Our target is a CHAP domain-containing protein from Rhodospirillales, or possibly one domain of it.

Here is its sequence: MRNQAITKRCRWRLSVLALTALGAAGCGPTLEPPQVEPRYSGVFLDITGPNPSRPTFLYDGAQCVPYARLVSGIELYGDAYSWWDGAAGRYQRGPLPAPGAVLVLSQTDRLRSGHVAVVSQVLNSREILVSHANWIPGQVLENQAVFDASPNNDWTMPRFYNLEHQVYGSIYPAHGFIYNVAAQGSLPPLVSGLTP

And here is our starting binder, a nanobody: QVQLQESGGGLVQPGGSLRLSCAASGFTSNIGIMSWVRQAPGEGREWVSDIAILYGKTFYADSVKGRFTIARDNVKNTLYLLMDSLKSDDTAVYYCARYGNPFKRGRVEAIDHWGQGTQVTVSS

Computed backbone of the complex, before any changes:
């Protein structure tokens, strides 16, 4: 359902609606986001728990790609933004979160390399927890709340909970999720066992 | 809040087998790497084996390769160590553990959560 709504809406957005009485099937104006309040307040364990004397970041260890590879088992490489296309034909991809799936953020001016985060828990249709590195520079952050603000609940408009300010942050466009499941008819995944 | 509880230790003869279990609670996530570590009498703690929780990749110390198997039941949230062909040198307290820094796996200093341990004694 959600995948269909995304494609239909985008393709018909530009019709002048000179036929507005017909309500152009599936491609309407930009919808206002649903008024769904996040149920999860974003209170969660810090990256090192209440005692930060043992941070999970060390030199070279706290980049989002090596972290996601190490803990998800998805053997993709390169900058985070390239993971979406790199997964094509190798791993299954989709619009819905699942534990262990990798959320792939799009490259933007504000996020030049993109970003990847591993889903640790699905709370409901619009809220998940993720574990990832380098969202806070140099740190591993476990169980950070992410809220999907997309009108059609297709996870294209995630907002990450900002611990310091205790609010959800701005939207970071996303491609979707990569699953640790080989794509049907695909080449085998790349060789596993390489260290990050 | 986080608790790791080992069980399954005991006395066994050389060449025998044991299965250790570790019940994990208080973790809100199945992401990361868990470990078995042992401490022989009068010795420091020695890394034994790791498992990546989500996808099950395993790692072993050379001293136990081919004899020990680490496994995890994601439904029960239980970590196992299957020990075969036990030797007197395997006598130790065995700890279930979880890394704070998964990039430093294989290093005991990178562990931030420990169980209380279970005694394994291999003796004639």
């Amino acid at each position: 359902m959600r995948n269909q709504a995304i494609t239909k809406r985008c393709r018909w957005r530009l019709s002048v609606l000179a036929l507005t009485a017909l309500g152009a099937a599936g491609c309407g104006p930009t919808l206002e986001p649903p008024q769904v309040e996040p149920r999860y307040s974003g209170v969660f364990l810090d990256i090192t728990g209440p005692n930060p004397s043992r941070p999970t970041f060390l030199y070279d260890g706290a980049q989002c790609v090596p972290y996601a590879r190490l803990v998800s088992g998805i053997e993709l490489y390169g900058d985070a933004y390239s993971w979406w296309d790199g997964a094509a034909g190798r791993y299954q991809r989709g619009p819905l979160p699942a534990p262990g799936a990798v959320l792939v953020l799009s490259q933007t001016d504000r996020l030049r390399s993109g970003h990847v985060a591993v889903v640790s828990q699905v709370l409901n249709s619009r809220e998940i927890l993720v574990s990832h590195a380098n969202w806070i520079p140099g740190q591993v952050l476990e169980n950070q709340a992410v809220f999907d603000a997309s009108p059609n609940n297709d996870w294209t408009m995630p907002r990450f909970y900002n611990l310091e300010h205790q609010v959800y942050g701005s939207i970071y466009p996303a491609h979707g999720f990569i699953y640790n499941v080989a794509a049907q008819g695909s080449l085998p995944p790349l060789v596993s066992g390489l260290t990050p | 809040q986080v608790q790791l509880q080992e069980s399954g230790g005991g006395l066994v003869q050389p060449g025998g087998s044991l299965r250790l279990s570790c019940a994990a609670s208080g973790f809100t996530s199945n992401i990361g790497i868990m470990s078995w570590v042992r401490q022989a009498p009068g010795e420091g703690r020695e890394w034994v084996s790791d498992i990546a929780i989500l996808y099950g990749k395993t790692f072993y110390a050379d001293s136990v390769k081919g004899r020990f198997t680490i496994a995890r039941d994601n439904v029960k949230n239980t970590l196992y160590l299957l020990m075969d062909s036990l030797k007197s040198d395997d006598t130790a307290v065995y700890y279930c553990a979880r890394y704070g820094n998964p990039f430093k796996r294989g290093r005991v200093e990178a562990i931030d959560h420990w169980g209380q341990g279970t005694q394994v004694t291999v003796s004639s």

Numbering runs sequentially along each chain, with no antibody scheme. The site on the target includes a helix bearing Pro66, Tyr67, Leu70, Val71 and Ser72, followed by Gly73 in a loop. Strands contribute Gly100, Val118, Ser120, Ser131, Glu142 and Asn143. So we have greasy side chains, several small polar ones and a negative charge.

Every structure and binding outcome here comes from computation, with no measurement behind it. Each mutant adds one mutation to the running best, which at first is the starting binder.

## Mutant 1: Gly100Ser

With Gly100Ser in the binder's CDR3, the target is predicted to be engaged far worse than by the running best. The glycine only grazes target Thr56, yet with serine the binder has no reliable placement. So slight a contact hardly explains this. Perhaps the loop needs a backbone shape that glycine adopts most easily.

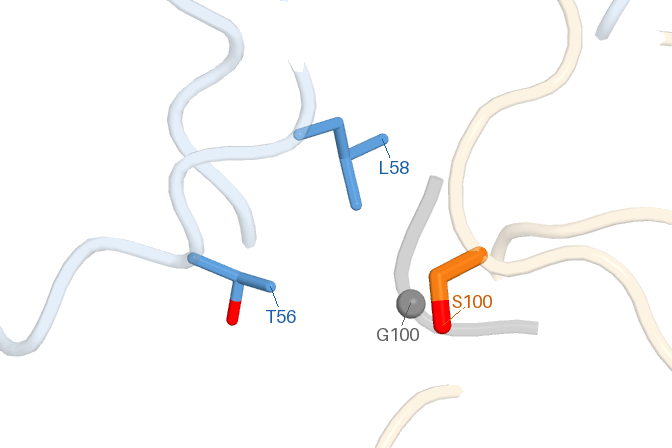
Binder Gly100Ser with target Thr56 and Leu58, showing the old side chain in gray, the new in orange and target residues in blue. Only one of the repeated predictions is pictured each time, with dashes for its possible hydrogen bonds; some don't hold up in repeat predictions, and the text doesn't count them.

## Mutant 2: Tyr55Asn

For Tyr55Asn, in CDR2, predicted affinity is sharply down. This tyrosine does two jobs: it hydrogen-bonds to the backbone of target Leu70, and it lies against the whole stretch from Leu70 to Gly73. With asparagine, no convincing complex emerges. Asparagine can form hydrogen bonds too, but it probably lacks the reach and the broad face needed here.

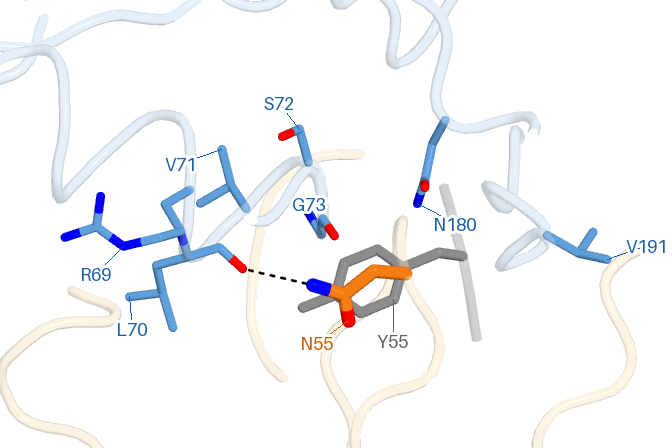
Binder Tyr55Asn, with target residues including Arg69 through Gly73.

## Mutant 3: Gly100Leu

In the modelled complex, the Gly100Leu mutant binds far less favorably than the running best. Glycine's faint touch on target Thr56 again gives way to an uncertain placement. A small polar side chain and a larger greasy one have now both cost heavily, which suggests that this binder position needs glycine's flexibility or its tiny size.

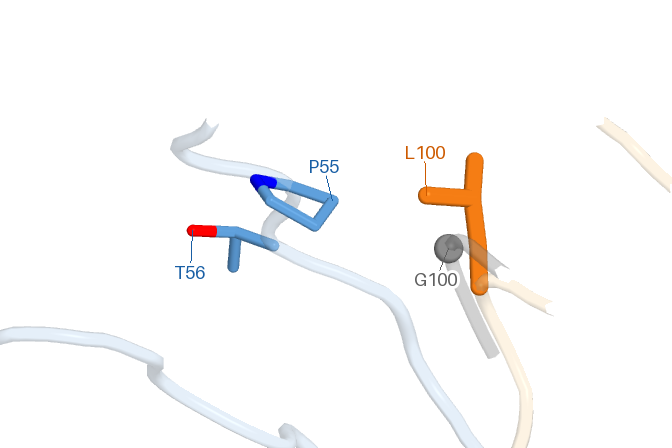
Binder Gly100Leu, with target Pro55 and Thr56.

## Mutant 4: Arg98Gly

With Arg98Gly in CDR3, we expect much poorer engagement than from the running best. The arginine forms a salt bridge with target Glu142. Glycine has no side chain to offer that carboxylate, and the binder no longer settles into a clear position. The lost charge pair is the likely cause, though a looser backbone could contribute.

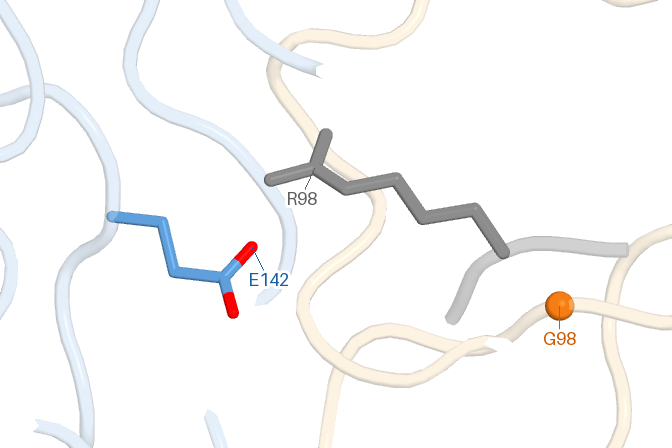
Binder Arg98Gly, with target Glu142.

## Mutant 5: Gly32Ile

For Gly32Ile, in CDR1, predicted affinity is essentially flat. The glycine brushes target Val71, while the mutant sits differently and its isoleucine brushes target Phe44. We have traded one marginal contact for another, so the starting binder remains the running best.

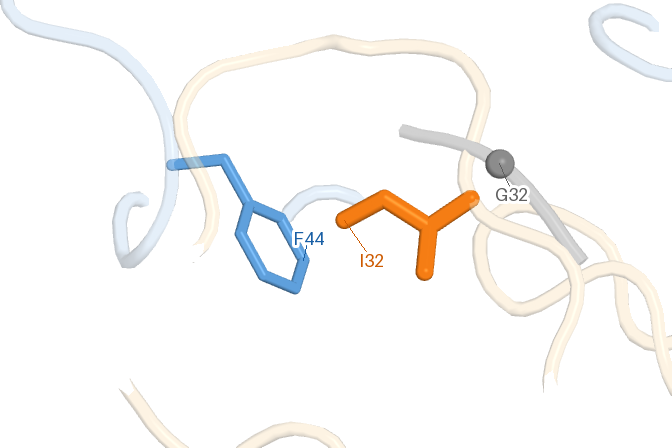
Binder Gly32Ile with target Phe44, the old binder laid onto the new pose.

## Mutant 6: Tyr55Pro

Modelled with the target, the Tyr55Pro mutant binds less favorably than the running best, and where it sits is unclear. Proline cannot donate a hydrogen bond to target Leu70, and it has no aromatic face to spread over the end of the helix. Its rigid backbone may also distort CDR2.

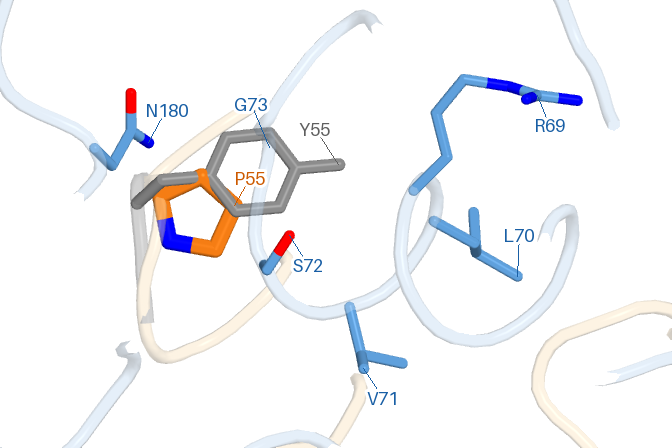
Binder Tyr55Pro laid onto the earlier pose, with target Arg69 through Gly73 and Asn180.

## Mutant 7: Ala110Trp

With Ala110Trp in CDR3, computed engagement falls far below that of the running best. The alanine has no lasting contact with the target, and the tryptophan mutant cannot be placed with confidence, so contacts give us no explanation. One possibility is that the bulky ring disturbs the loop's own shape.

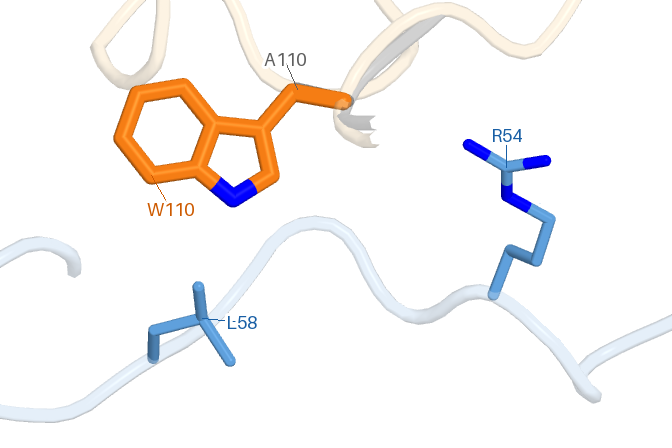
Binder Ala110Trp laid onto the earlier pose, with target Arg54 and Leu58.

## Mutant 8: Phe27Val

For Phe27Val, in CDR1, predicted affinity is up, and we carry this mutation into a new running best. Curiously, neither side chain holds a steady contact with the target. The binder shifts, and its Thr28 loses a hydrogen bond to target Asn143. Binder Ile31 also stops packing against target Val71, as does binder Tyr55 against target Leu70, though their hydrogen bond survives. These losses don't explain a gain; the smaller residue may let CDR1 settle more comfortably.

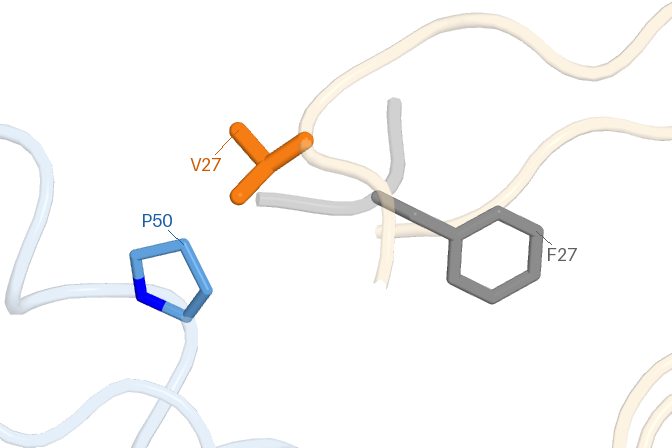
Binder Phe27Val with target Pro50, the old binder laid onto the new pose.

## Mutant 9: Tyr55Leu

In the computed complex, the Tyr55Leu mutant binds far less favorably than the running best. Tyrosine bonds to the backbone of target Leu70 and covers Val71, Ser72 and Gly73, whereas leucine leaves us without a dependable binding geometry. Apparently a greasy side chain alone is not enough here.

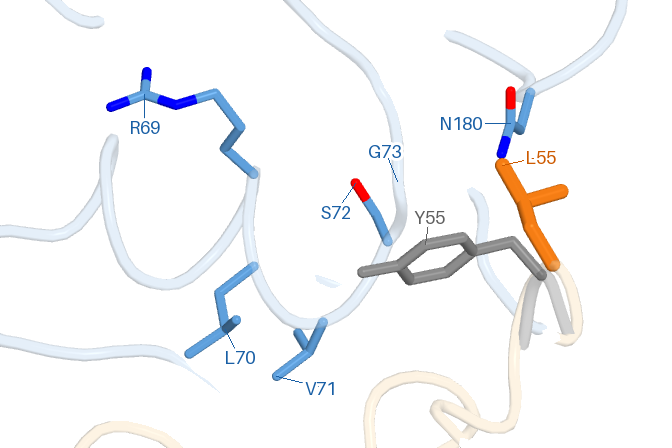
Binder Tyr55Leu laid onto the earlier pose, with target Arg69 through Gly73 and Asn180.

## Mutant 10: Ala52Val

With Ala52Val in CDR2, the target is predicted to be engaged better than by the running best. Alanine makes no consistent contact, but valine reaches target Val71. The binder shifts, and its Ile31 regains contact with that same residue. Two extra methyl groups plausibly fill out a hydrophobic cluster around it. The running best now carries Phe27Val and Ala52Val.

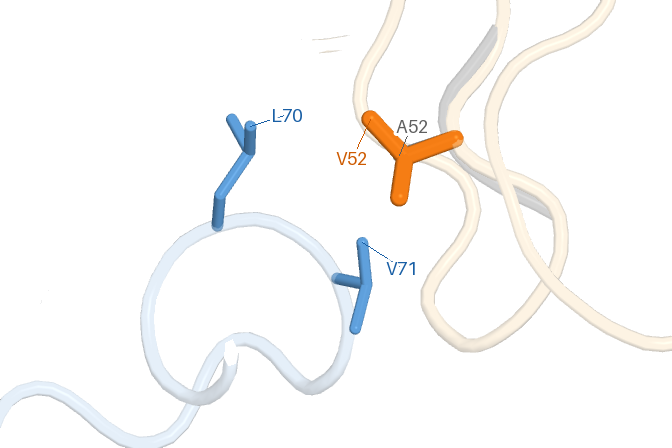
Binder Ala52Val with target Leu70 and Val71, the old binder laid onto the new pose.

## Mutant 11: Tyr55Phe

For Tyr55Phe, predicted affinity drops steeply. Notice that we remove only a hydroxyl. The ring still rests on target Val71, Ser72 and Gly73, and in the shifted pose binder Phe103 even picks up target Ala62. But the hydrogen bond to the backbone of target Leu70 is gone, which strongly suggests that ring packing cannot stand in for it.

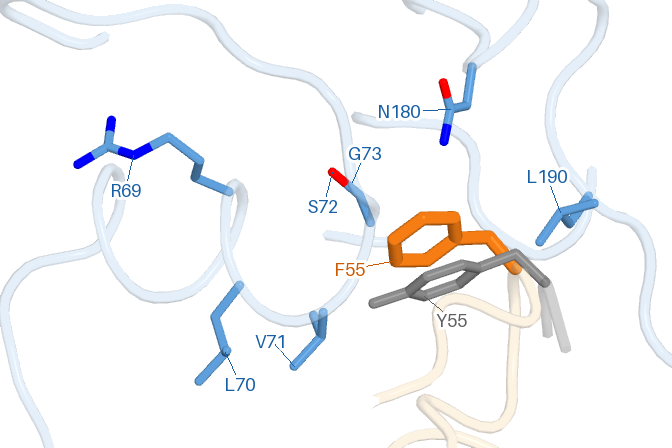
Binder Tyr55Phe, with target residues including Arg69 through Gly73.

## Mutant 12: Val27Phe

Modelled against the target, the Val27Phe reversal binds less favorably than the running best. With Ala52Val present, binder Val27 lies against target Asn143; restoring phenylalanine shifts the pose and loses that contact. Yet valine was favored before it made the contact, so loop shape may be the common cause. We keep valine.

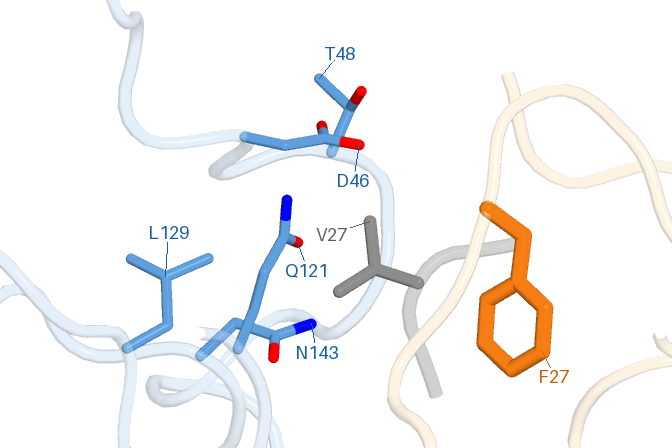
Binder Val27Phe, with target Asp46, Thr48, Gln121, Leu129 and Asn143.

## Mutant 13: Ile33Leu

With Ile33Leu in CDR1, predicted engagement is far worse than for the running best. Isoleucine presses against target Leu70. Leucine finds no stable partner on the target, and the binder adopts a different pose. These side chains are isomers, so the fit seems to depend on where the chain branches.

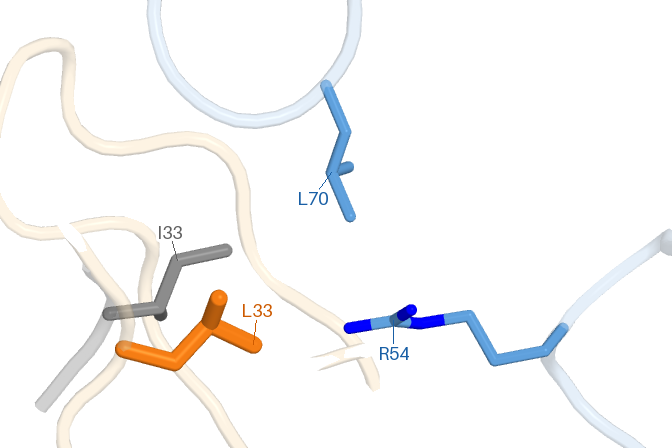
Binder Ile33Leu, with target Arg54 and Leu70.

## Mutant 14: Phe103Leu

For Phe103Leu, in CDR3, predicted affinity rises. Phenylalanine contacts target Pro66, Tyr67 and Leu70, and leucine keeps only the first two. But look at the neighbors as the pose shifts: binder Pro102 trades target Leu70 for Val71, and binder Leu54 gains target Ser72. The smaller side chain may let both loops seat better on the helix. This mutation joins Phe27Val and Ala52Val in the running best.

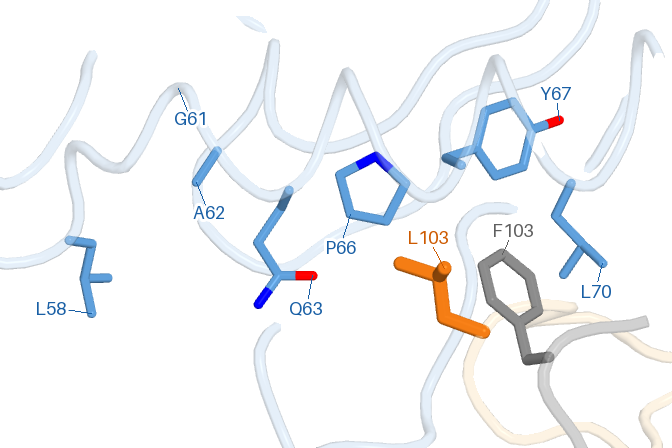
Binder Phe103Leu, with target residues including Pro66, Tyr67 and Leu70.

## Mutant 15: Tyr55Ser

In the modelled complex, the Tyr55Ser mutant binds far less favorably than the running best. At this stage the tyrosine again covers target Leu70 through Gly73 and keeps its backbone hydrogen bond. Serine, in a shifted pose, only skims target Gly73. A hydroxyl seems of little use without the ring that holds it out to its partner.

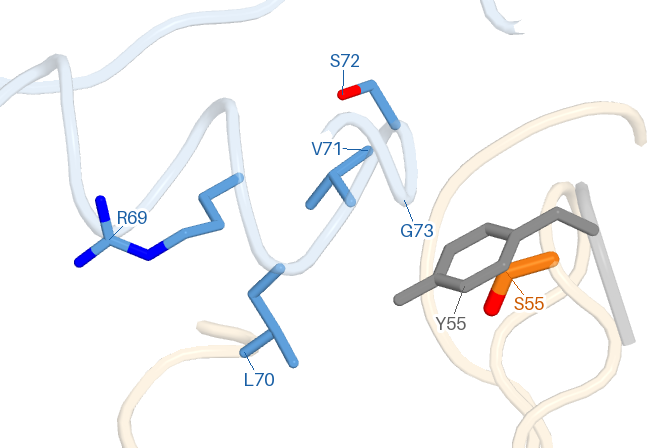
Binder Tyr55Ser, with target Arg69 through Gly73.

## What this target wants

Our best design overall carries Phe27Val, Ala52Val and Phe103Leu. It is predicted to bind far better than the start, through a confidently modelled interface.

Here is its sequence: QVQLQESGGGLVQPGGSLRLSCAASGVTSNIGIMSWVRQAPGEGREWVSDIVILYGKTFYADSVKGRFTIARDNVKNTLYLLMDSLKSDDTAVYYCARYGNPLKRGRVEAIDHWGQGTQVTVSS

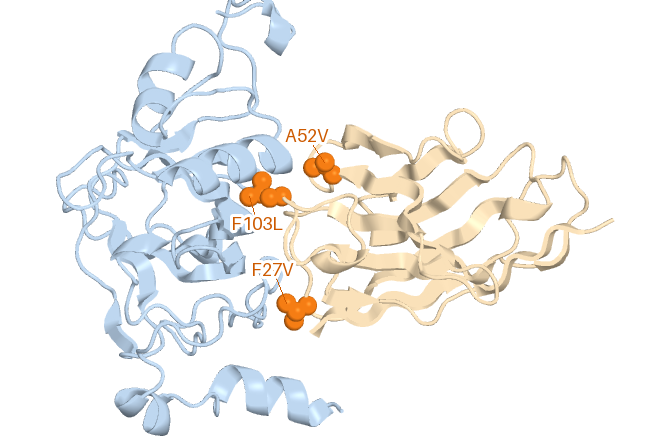
The whole final complex, with the target pale blue, the binder pale orange and side chains that differ from the start as orange spheres.

So what do the predictions favor? First, they favor two polar anchors on the binder. Tyr55 offers both a ring and a hydroxyl to the end of the target helix, and every replacement tried fares worse. Arg98 supplies a positive charge for target Glu142.

Second, they favor closely fitted aliphatic side chains around that helix: binder Ile33 on target Leu70, binder Val52 on target Val71, and binder Leu103 on target Pro66 and Tyr67. Binder Ile31, Leu54 and Pro102 complete the packing, though no mutant tests them.

Finally, they favor compact residues at binder positions with little direct contact: valine at 27, glycine at 100 and alanine at 110. They argue against phenylalanine at 27 or 103, tryptophan at 110, and serine or leucine at 100. And be wary of mutations that look conservative, because losing one hydroxyl at 55 or moving one methyl at 33 is enough to cut predicted binding sharply.